# Mutating an antibody Fv against a viral lysozyme inhibitor domain protein

The target is a viral C-type lysozyme inhibitor domain-containing protein: MKYLLIIATLFSTQAMATDMVCSADGFQTVFKVDGNTLIDTNEHVVAEEISTGKFMAQDQFGEVVYTIHGNKIVMQFSGVIKEYNCK

The starting Fv is: VH: DVQLVESGGGLVQPGGSRKLSCAASGFTFSDYAMHWVRQAPEMGLEWVAYISQSGLQIYYGDTVKGRFTISRDNPKNTLFLQMTSLRSEDTAMYYCARMRIGFFRDSSSGDYWGQGTSVTVSS VL: NIMLTQSPSSLAVSAGERVTMSCKSTQSLLGGRRSRIYLAWYQQKPGQSPKLLIYWASTRASGVPDRFTGSGSGTDFTLTINSVQPEDLAVYYCHQSVKGLTFGGGTKLEIK

Predicted structure:
């Protein structure tokens, strides 16, 4: 289907999607960052961008906020801060 | 087959401590968030604690906050509940439950439960 | 905190009858950006641990018979058993996961 292939090609946008391999407290995960969305693939968290480089997930326990600082991702929840170091 | 087996219950005096264990088998334990739920005799269900897959995110019910500690040992496929400062109202059957996998942290339905272990807090 | 009120507290019916039971929450259970309804139903047979019947208000868990139907939105939810079987003798709990994790007080179903 030429039309479907063209649509798929047109939706292949600039490199807004990145995989960041990160570690915190001995736990390793991959964050998939796609411009508007950050996904923690091992914790199954999906967060939406609320400002540049800052992503928020709202769940039953409150807010979890992820902030990207270069090769680091800072996770904040319930007054706790965890820092991932990413490759 | 998915299996969850709680242990460590029993009689304890008020103010005492007790550590419960939940042994998991039949699935990749580290892929699942886990929680503890309790049921007092002749009563309904009460959520006690939640722990994420990595153990990095932990939440407690208001009635146990500050007295109970949830933890997990992923290499050993074991979930724990350390209880301290026990009160008579903590008397209950304690279940461990596996959370459904989902792409949202708010996936919160326990799809498999253990048989429970009974804790009785009595003078 | 979100409270769940189940009604009736108990009921008894004959096998083959249609049963409905209610769960009402103090706040909307429509949550998240995906607009899911975070209401589940559990069945607890005598002497057994709870078993998940329904999640997201109306999605049957694996292996749950078609006679079990969940419905509702917002703050008002219903579990329906279209043709009750003798093995459906149990207490049924609703459960919310929008803010904290809260169970209703349960509805006990007896078979005459």

The site spans several strands and loops. It includes acidic Glu43 and Asp59, an aromatic loop residue, Phe61, and nonpolar strand residues such as Phe27, Met75 and Phe77.

Binder residues are marked VH or VL, and unmarked residues belong to the target. Numbering is sequential along each chain. All structures and binding effects are computed, not measured. Each design is built from and compared with the working design, the best so far.

## VH Gln57 to Arg

VH Gln57, in CDR-H2, rests against Met75 and Phe77. With Arg here, computed binding goes up sharply, and this becomes the working design. Arg keeps those contacts, reaches Val64 and forms salt bridges with Glu43 and Asp59. Its long stem and charged tip probably suit a nonpolar surface bordered by acids.

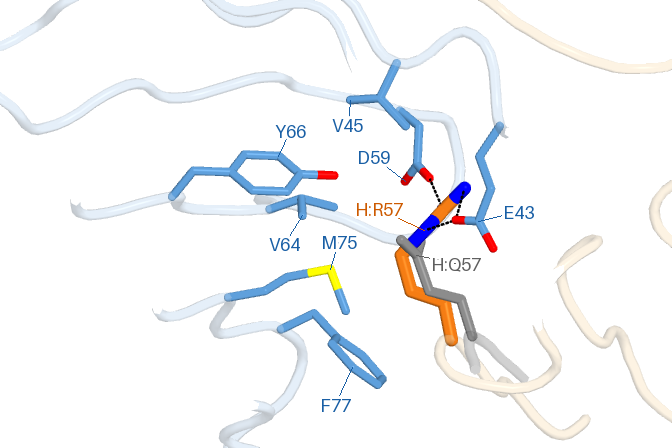
VH Gln57 to Arg near Glu43, Asp59 and Phe77, with the old side chain gray, the new one orange and target residues blue. Each close-up shows one of several predicted models, with close polar atoms joined by dashes; some don't hold up in repeat predictions, and the text doesn't count them.

## VH Tyr50 to Asn and VH Arg57 to Ser

VH Tyr50 lies against Phe61, while VH Arg57 bridges the acids. The mutant is a far poorer predicted binder. It cannot be placed reliably on the target, though both replacements seem too short to preserve the old contacts.

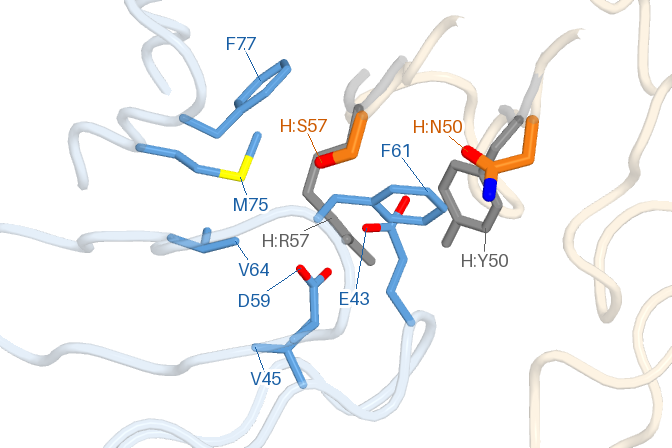
VH Tyr50 to Asn and VH Arg57 to Ser, overlaid on the earlier pose near Glu43, Asp59 and Phe61.

## VH Ser52 to Ala and VH Gln53 to Tyr

In CDR-H2, VH Ser52 hydrogen-bonds to Glu43, which VH Gln53 also touches. Predicted affinity is much lower. Tyr contacts Glu43 and His44, but Ala only grazes Glu43. The missing serine hydroxyl is a plausible cause, although neither mutation is tested alone.

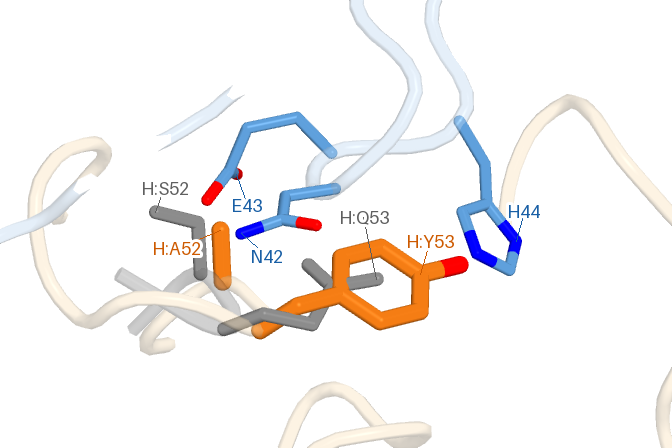
VH Ser52 to Ala and VH Gln53 to Tyr beside Asn42, Glu43 and His44.

## VH Ser54 to Arg and VL Leu101 to Thr

VH Ser54 touches Phe27 and hydrogen-bonds to Glu43; VL Leu101, in CDR-L3, meets Phe61. This design is predicted to bind far more weakly. Arg lies against Asn42 instead, and Thr scarcely reaches Phe61. Either the new charge or the thinner cover over Phe61 could be responsible.

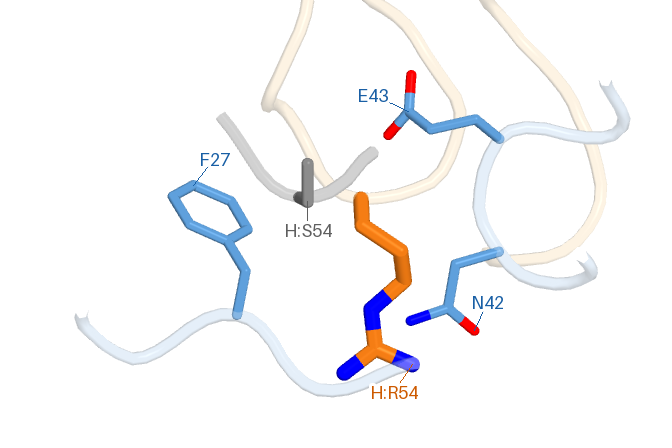
VH Ser54 to Arg near Phe27, Asn42 and Glu43.

## VH Gln53 to Lys and VH Tyr59 to Leu

VH Gln53 contacts Glu43, and VH Tyr59 sits against Phe61 and Phe77. Computed binding goes down steeply. No dependable model of the complex emerges, so lost aromatic packing is only a conjecture.

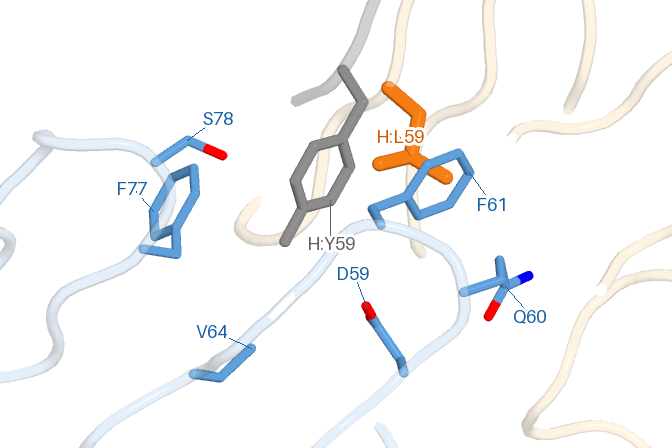
VH Tyr59 to Leu, overlaid on the earlier pose near Phe61 and Phe77.

## VH Ser52 to Val and VL Ser97 to Arg

VH Ser52 bonds to Glu43, whereas VL Ser97 merely brushes Gln60. The pair is predicted to be deleterious. Arg stays marginal, and Val touches Glu43 without a hydrogen bond, again suggesting that the hydroxyl matters.

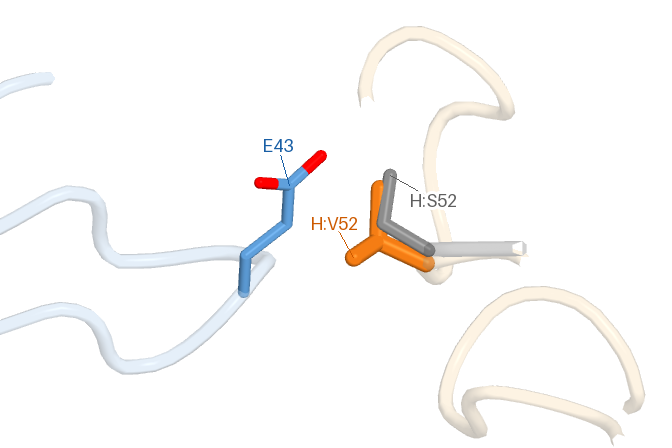
VH Ser52 to Val beside Glu43.

## VH Ile101 to Leu and VL Gly100 to Tyr

VH Ile101, in CDR-H3, hardly reaches Gln60; VL Gly100, in CDR-L3, bonds to it backbone to backbone. Predicted affinity is higher, and both mutations enter the working design. Tyr keeps the backbone bond and adds packing against Phe61, while Leu makes no lasting contact. The added ring is the likelier contributor, but its effect is not isolated.

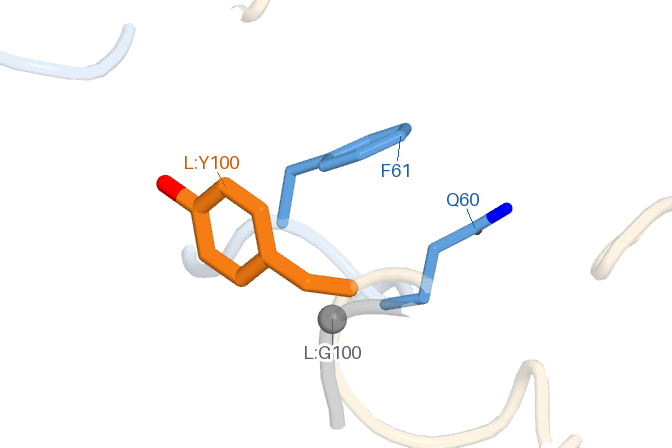
VL Gly100 to Tyr beside Gln60 and Phe61.

## VH Gln53 to Lys and VL Lys99 to Ser

VH Gln53 rests on Glu43, and VL Lys99 skims Gln60. The result is a much poorer predicted binder. The new Lys hydrogen-bonds to His44 and the Asn42 backbone, while Ser remains peripheral. However, Glu43 loses its salt bridge to VH Arg57 and its bond to the VH Ser54 backbone, which may outweigh the gains.

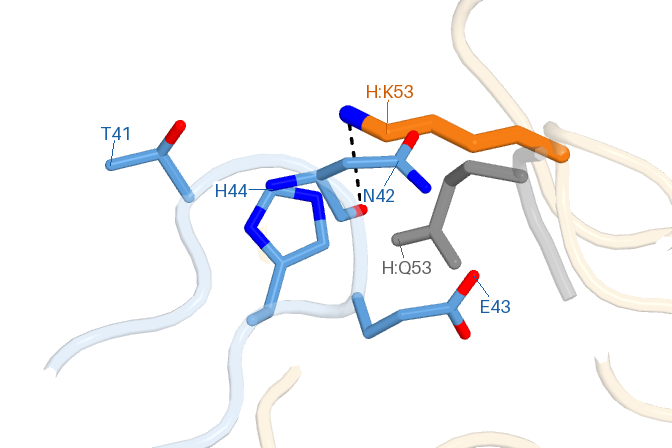
VH Gln53 to Lys near Asn42, Glu43 and His44.

## VH Ser54 to Phe and VL Tyr100 to Phe

VH Ser54 engages Phe27 and Glu43; VL Tyr100 engages Gln60 and Phe61. Computed binding is about unchanged, and the working design stays. VL Phe100 retains the contacts, so its hydroxyl appears dispensable. VH Phe54 trades the serine's contacts for Asn42, suggesting that those too are replaceable.

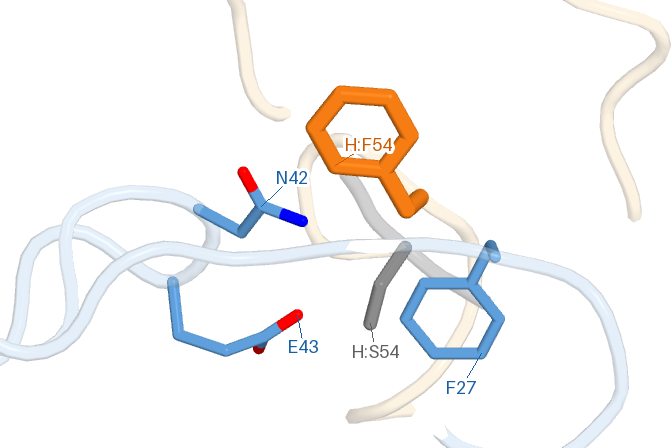
VH Ser54 to Phe near Phe27, Asn42 and Glu43.

## VH Leu56 to Ser and VL Tyr100 to Glu

VH Leu56, in CDR-H2, touches Asp25, Met75 and Tyr84, while VL Tyr100 covers Phe61. Predicted affinity is far lower. Ser bonds to Glu43 and touches Lys82; Glu keeps the Gln60 backbone bond but leaves Phe61. Lost nonpolar packing at either position could explain the fall.

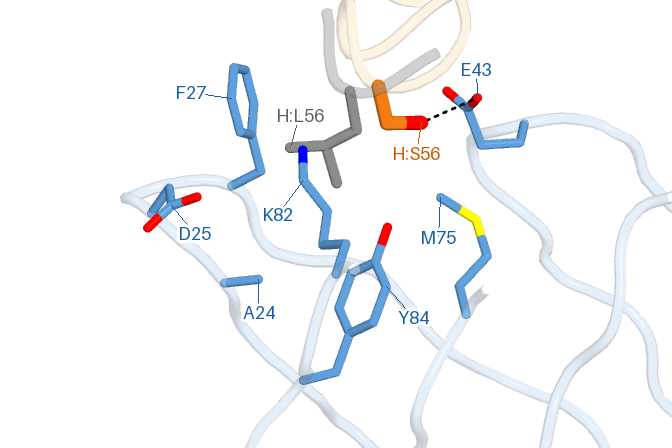
VH Leu56 to Ser near Glu43, Met75, Lys82 and Tyr84.

## VH Phe103 to Leu and VL Leu101 to Trp

VH Phe103, in CDR-H3, lies over Asp59 and Gln60, and VL Leu101 meets Phe61. The mutant is predicted to bind more weakly. Leu now only grazes His44, and Trp only grazes Gln60. Both surrender the earlier packing, perhaps because shape matters here as well as hydrophobicity.

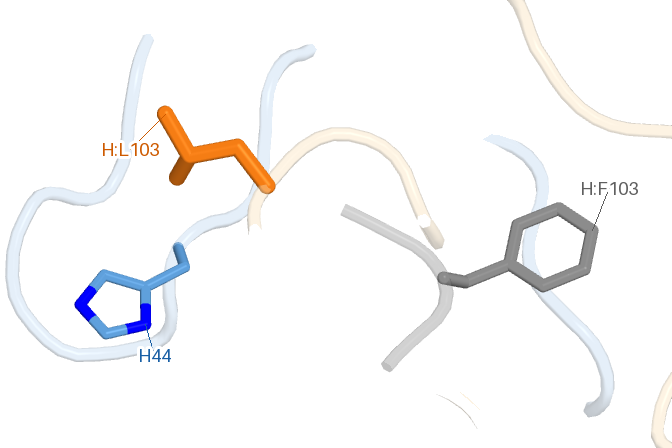
VH Phe103 to Leu near His44, with the earlier binder overlaid on the new pose.

## VH Arg57 to Asn

VH Arg57 pairs with Glu43 and Asp59 and touches Val64, Met75 and Phe77. This single mutation is predicted to be strongly deleterious. The binding geometry is uncertain, but short, neutral Asn presumably cannot span the acids as Arg does.

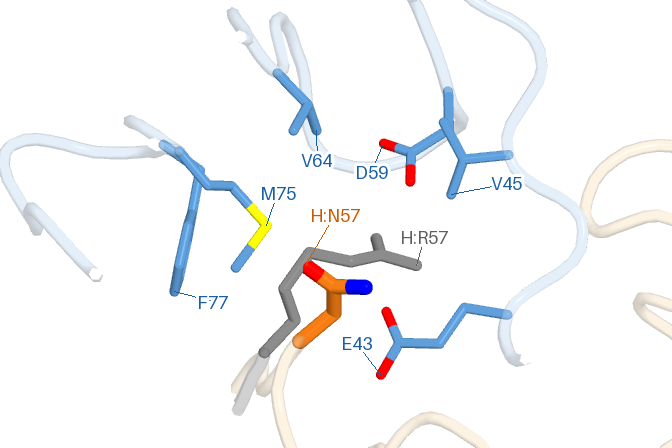
VH Arg57 to Asn, overlaid on the earlier pose near Glu43 and Asp59.

## VH Tyr50 to Trp and VH Ser54 to Met

VH Tyr50 contacts Phe61; VH Ser54 contacts Phe27 and Glu43. Together the mutations are predicted to be roughly neutral, and neither is kept. Trp still meets Phe61, and Met lies along Phe27, Asn42 and Glu43 with the backbone bond to Glu43 intact. Each seems to do much the same job as before.

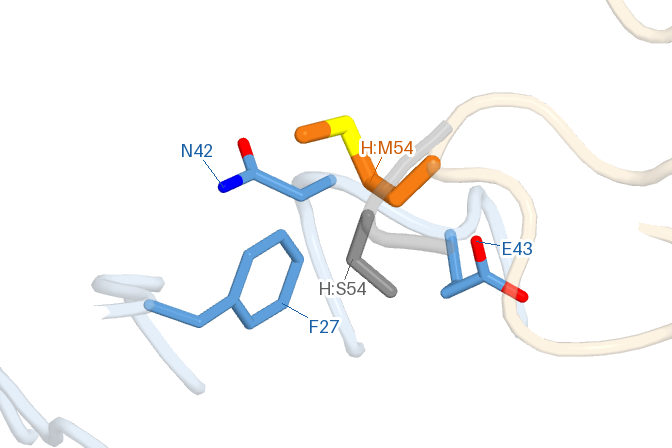
VH Ser54 to Met near Phe27, Asn42 and Glu43.

## VH Leu56 to Lys

VH Leu56 sits among Asp25, Met75 and Tyr84. With Lys, computed binding goes down markedly. Lys forms a salt bridge with Asp40 and a hydrogen bond to Tyr84, while VH Tyr59 loses Phe77. The new bonds probably fail to repay the cost of drawing a charged group out of water into partly nonpolar surroundings.

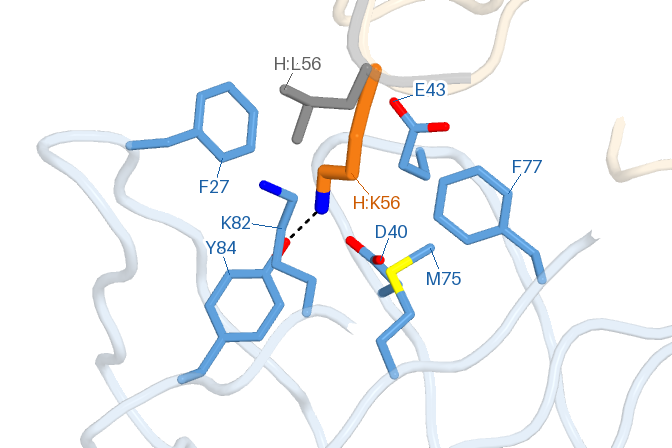
VH Leu56 to Lys near Asp40, Met75 and Tyr84, with the earlier binder overlaid on the new pose.

## VH Ser54 to Gly and VH Ser107 to Glu

VH Ser54 meets Phe27 and Glu43; VH Ser107, in CDR-H3, has no stable target contact. This design is predicted to bind more tightly and becomes the working design. VH Gly54 bonds to the Asn42 backbone and to Glu43, and VH Gly55 gains a backbone bond to Glu43. Glycine may let the loop settle closer, but Glu, despite making no lasting contact, could also contribute.

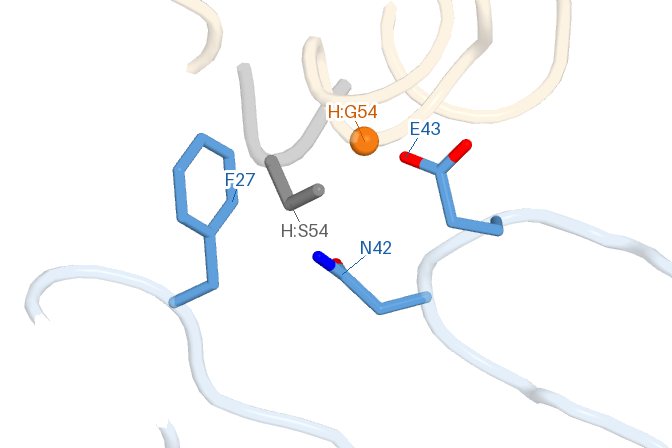
VH Ser54 to Gly near Phe27, Asn42 and Glu43.

## VH Leu56 to Asn and VH Phe103 to Leu

VH Leu56 now nestles among Phe27, Glu43, Met75, Phe77 and Lys82; VH Phe103 covers Asp59 and Gln60. Predicted affinity is much lower. VH Leu103 preserves its contacts, but Asn gives up the nonpolar patch while bonding to Tyr84, and VH Arg57 loses its bonds to Glu43. The polar replacement is the likelier cause.

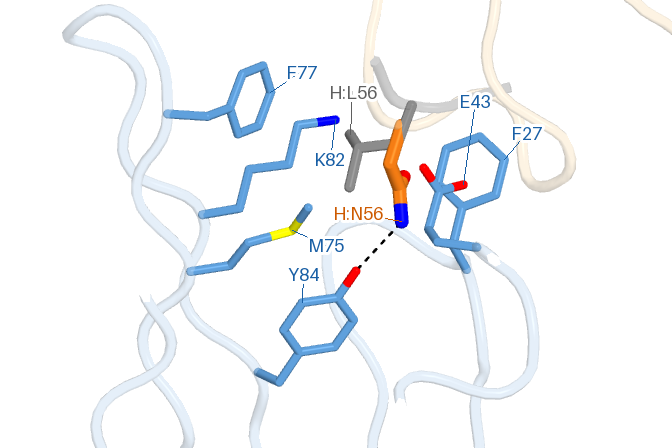
VH Leu56 to Asn near Phe27, Glu43, Met75 and Tyr84.

## The resulting Fv and what the target wants

The best design combines VH Ser54 to Gly, VH Gln57 to Arg, VH Ile101 to Leu, VH Ser107 to Glu and VL Gly100 to Tyr. It is a far better predicted binder than the start, with a confidently modelled interface.

Its sequence is: VH: DVQLVESGGGLVQPGGSRKLSCAASGFTFSDYAMHWVRQAPEMGLEWVAYISQGGLRIYYGDTVKGRFTISRDNPKNTLFLQMTSLRSEDTAMYYCARMRLGFFRDESSGDYWGQGTSVTVSS VL: NIMLTQSPSSLAVSAGERVTMSCKSTQSLLGGRRSRIYLAWYQQKPGQSPKLLIYWASTRASGVPDRFTGSGSGTDFTLTINSVQPEDLAVYYCHQSVKYLTFGGGTKLEIK

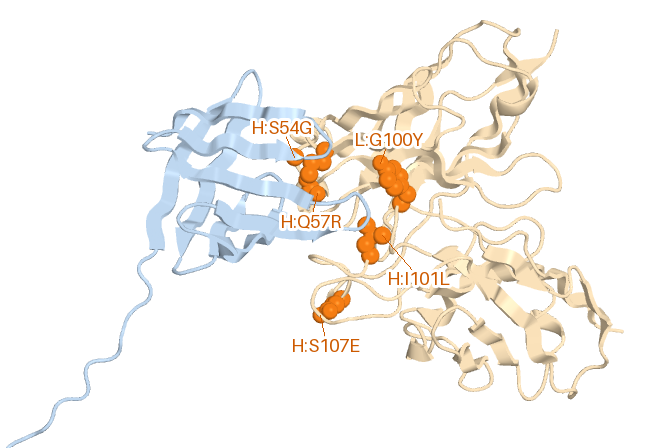
The final complex, with the target pale blue, the binder pale orange and mutated side chains as orange spheres.

The predictions favor a CDR-H2 built around Glu43. The clearest preferences are Arg at VH 57, bridging Glu43 and Asp59, and nonpolar Leu at VH 56. Paired mutations also suggest a small hydrogen-bond donor at VH 52. VH 54 tolerates bulky uncharged residues, though the best design has Gly.

Around Phe61, the predictions lean toward aromatics at VH 50, VH 59 and VL 100, with Leu at VL 101. They disfavor short neutral residues at VH 57, polar or charged ones at VH 56 and, less certainly, Lys or Tyr at VH 53. In these models, a new hydrogen bond is a poor exchange for nonpolar packing or the Glu43 salt bridge.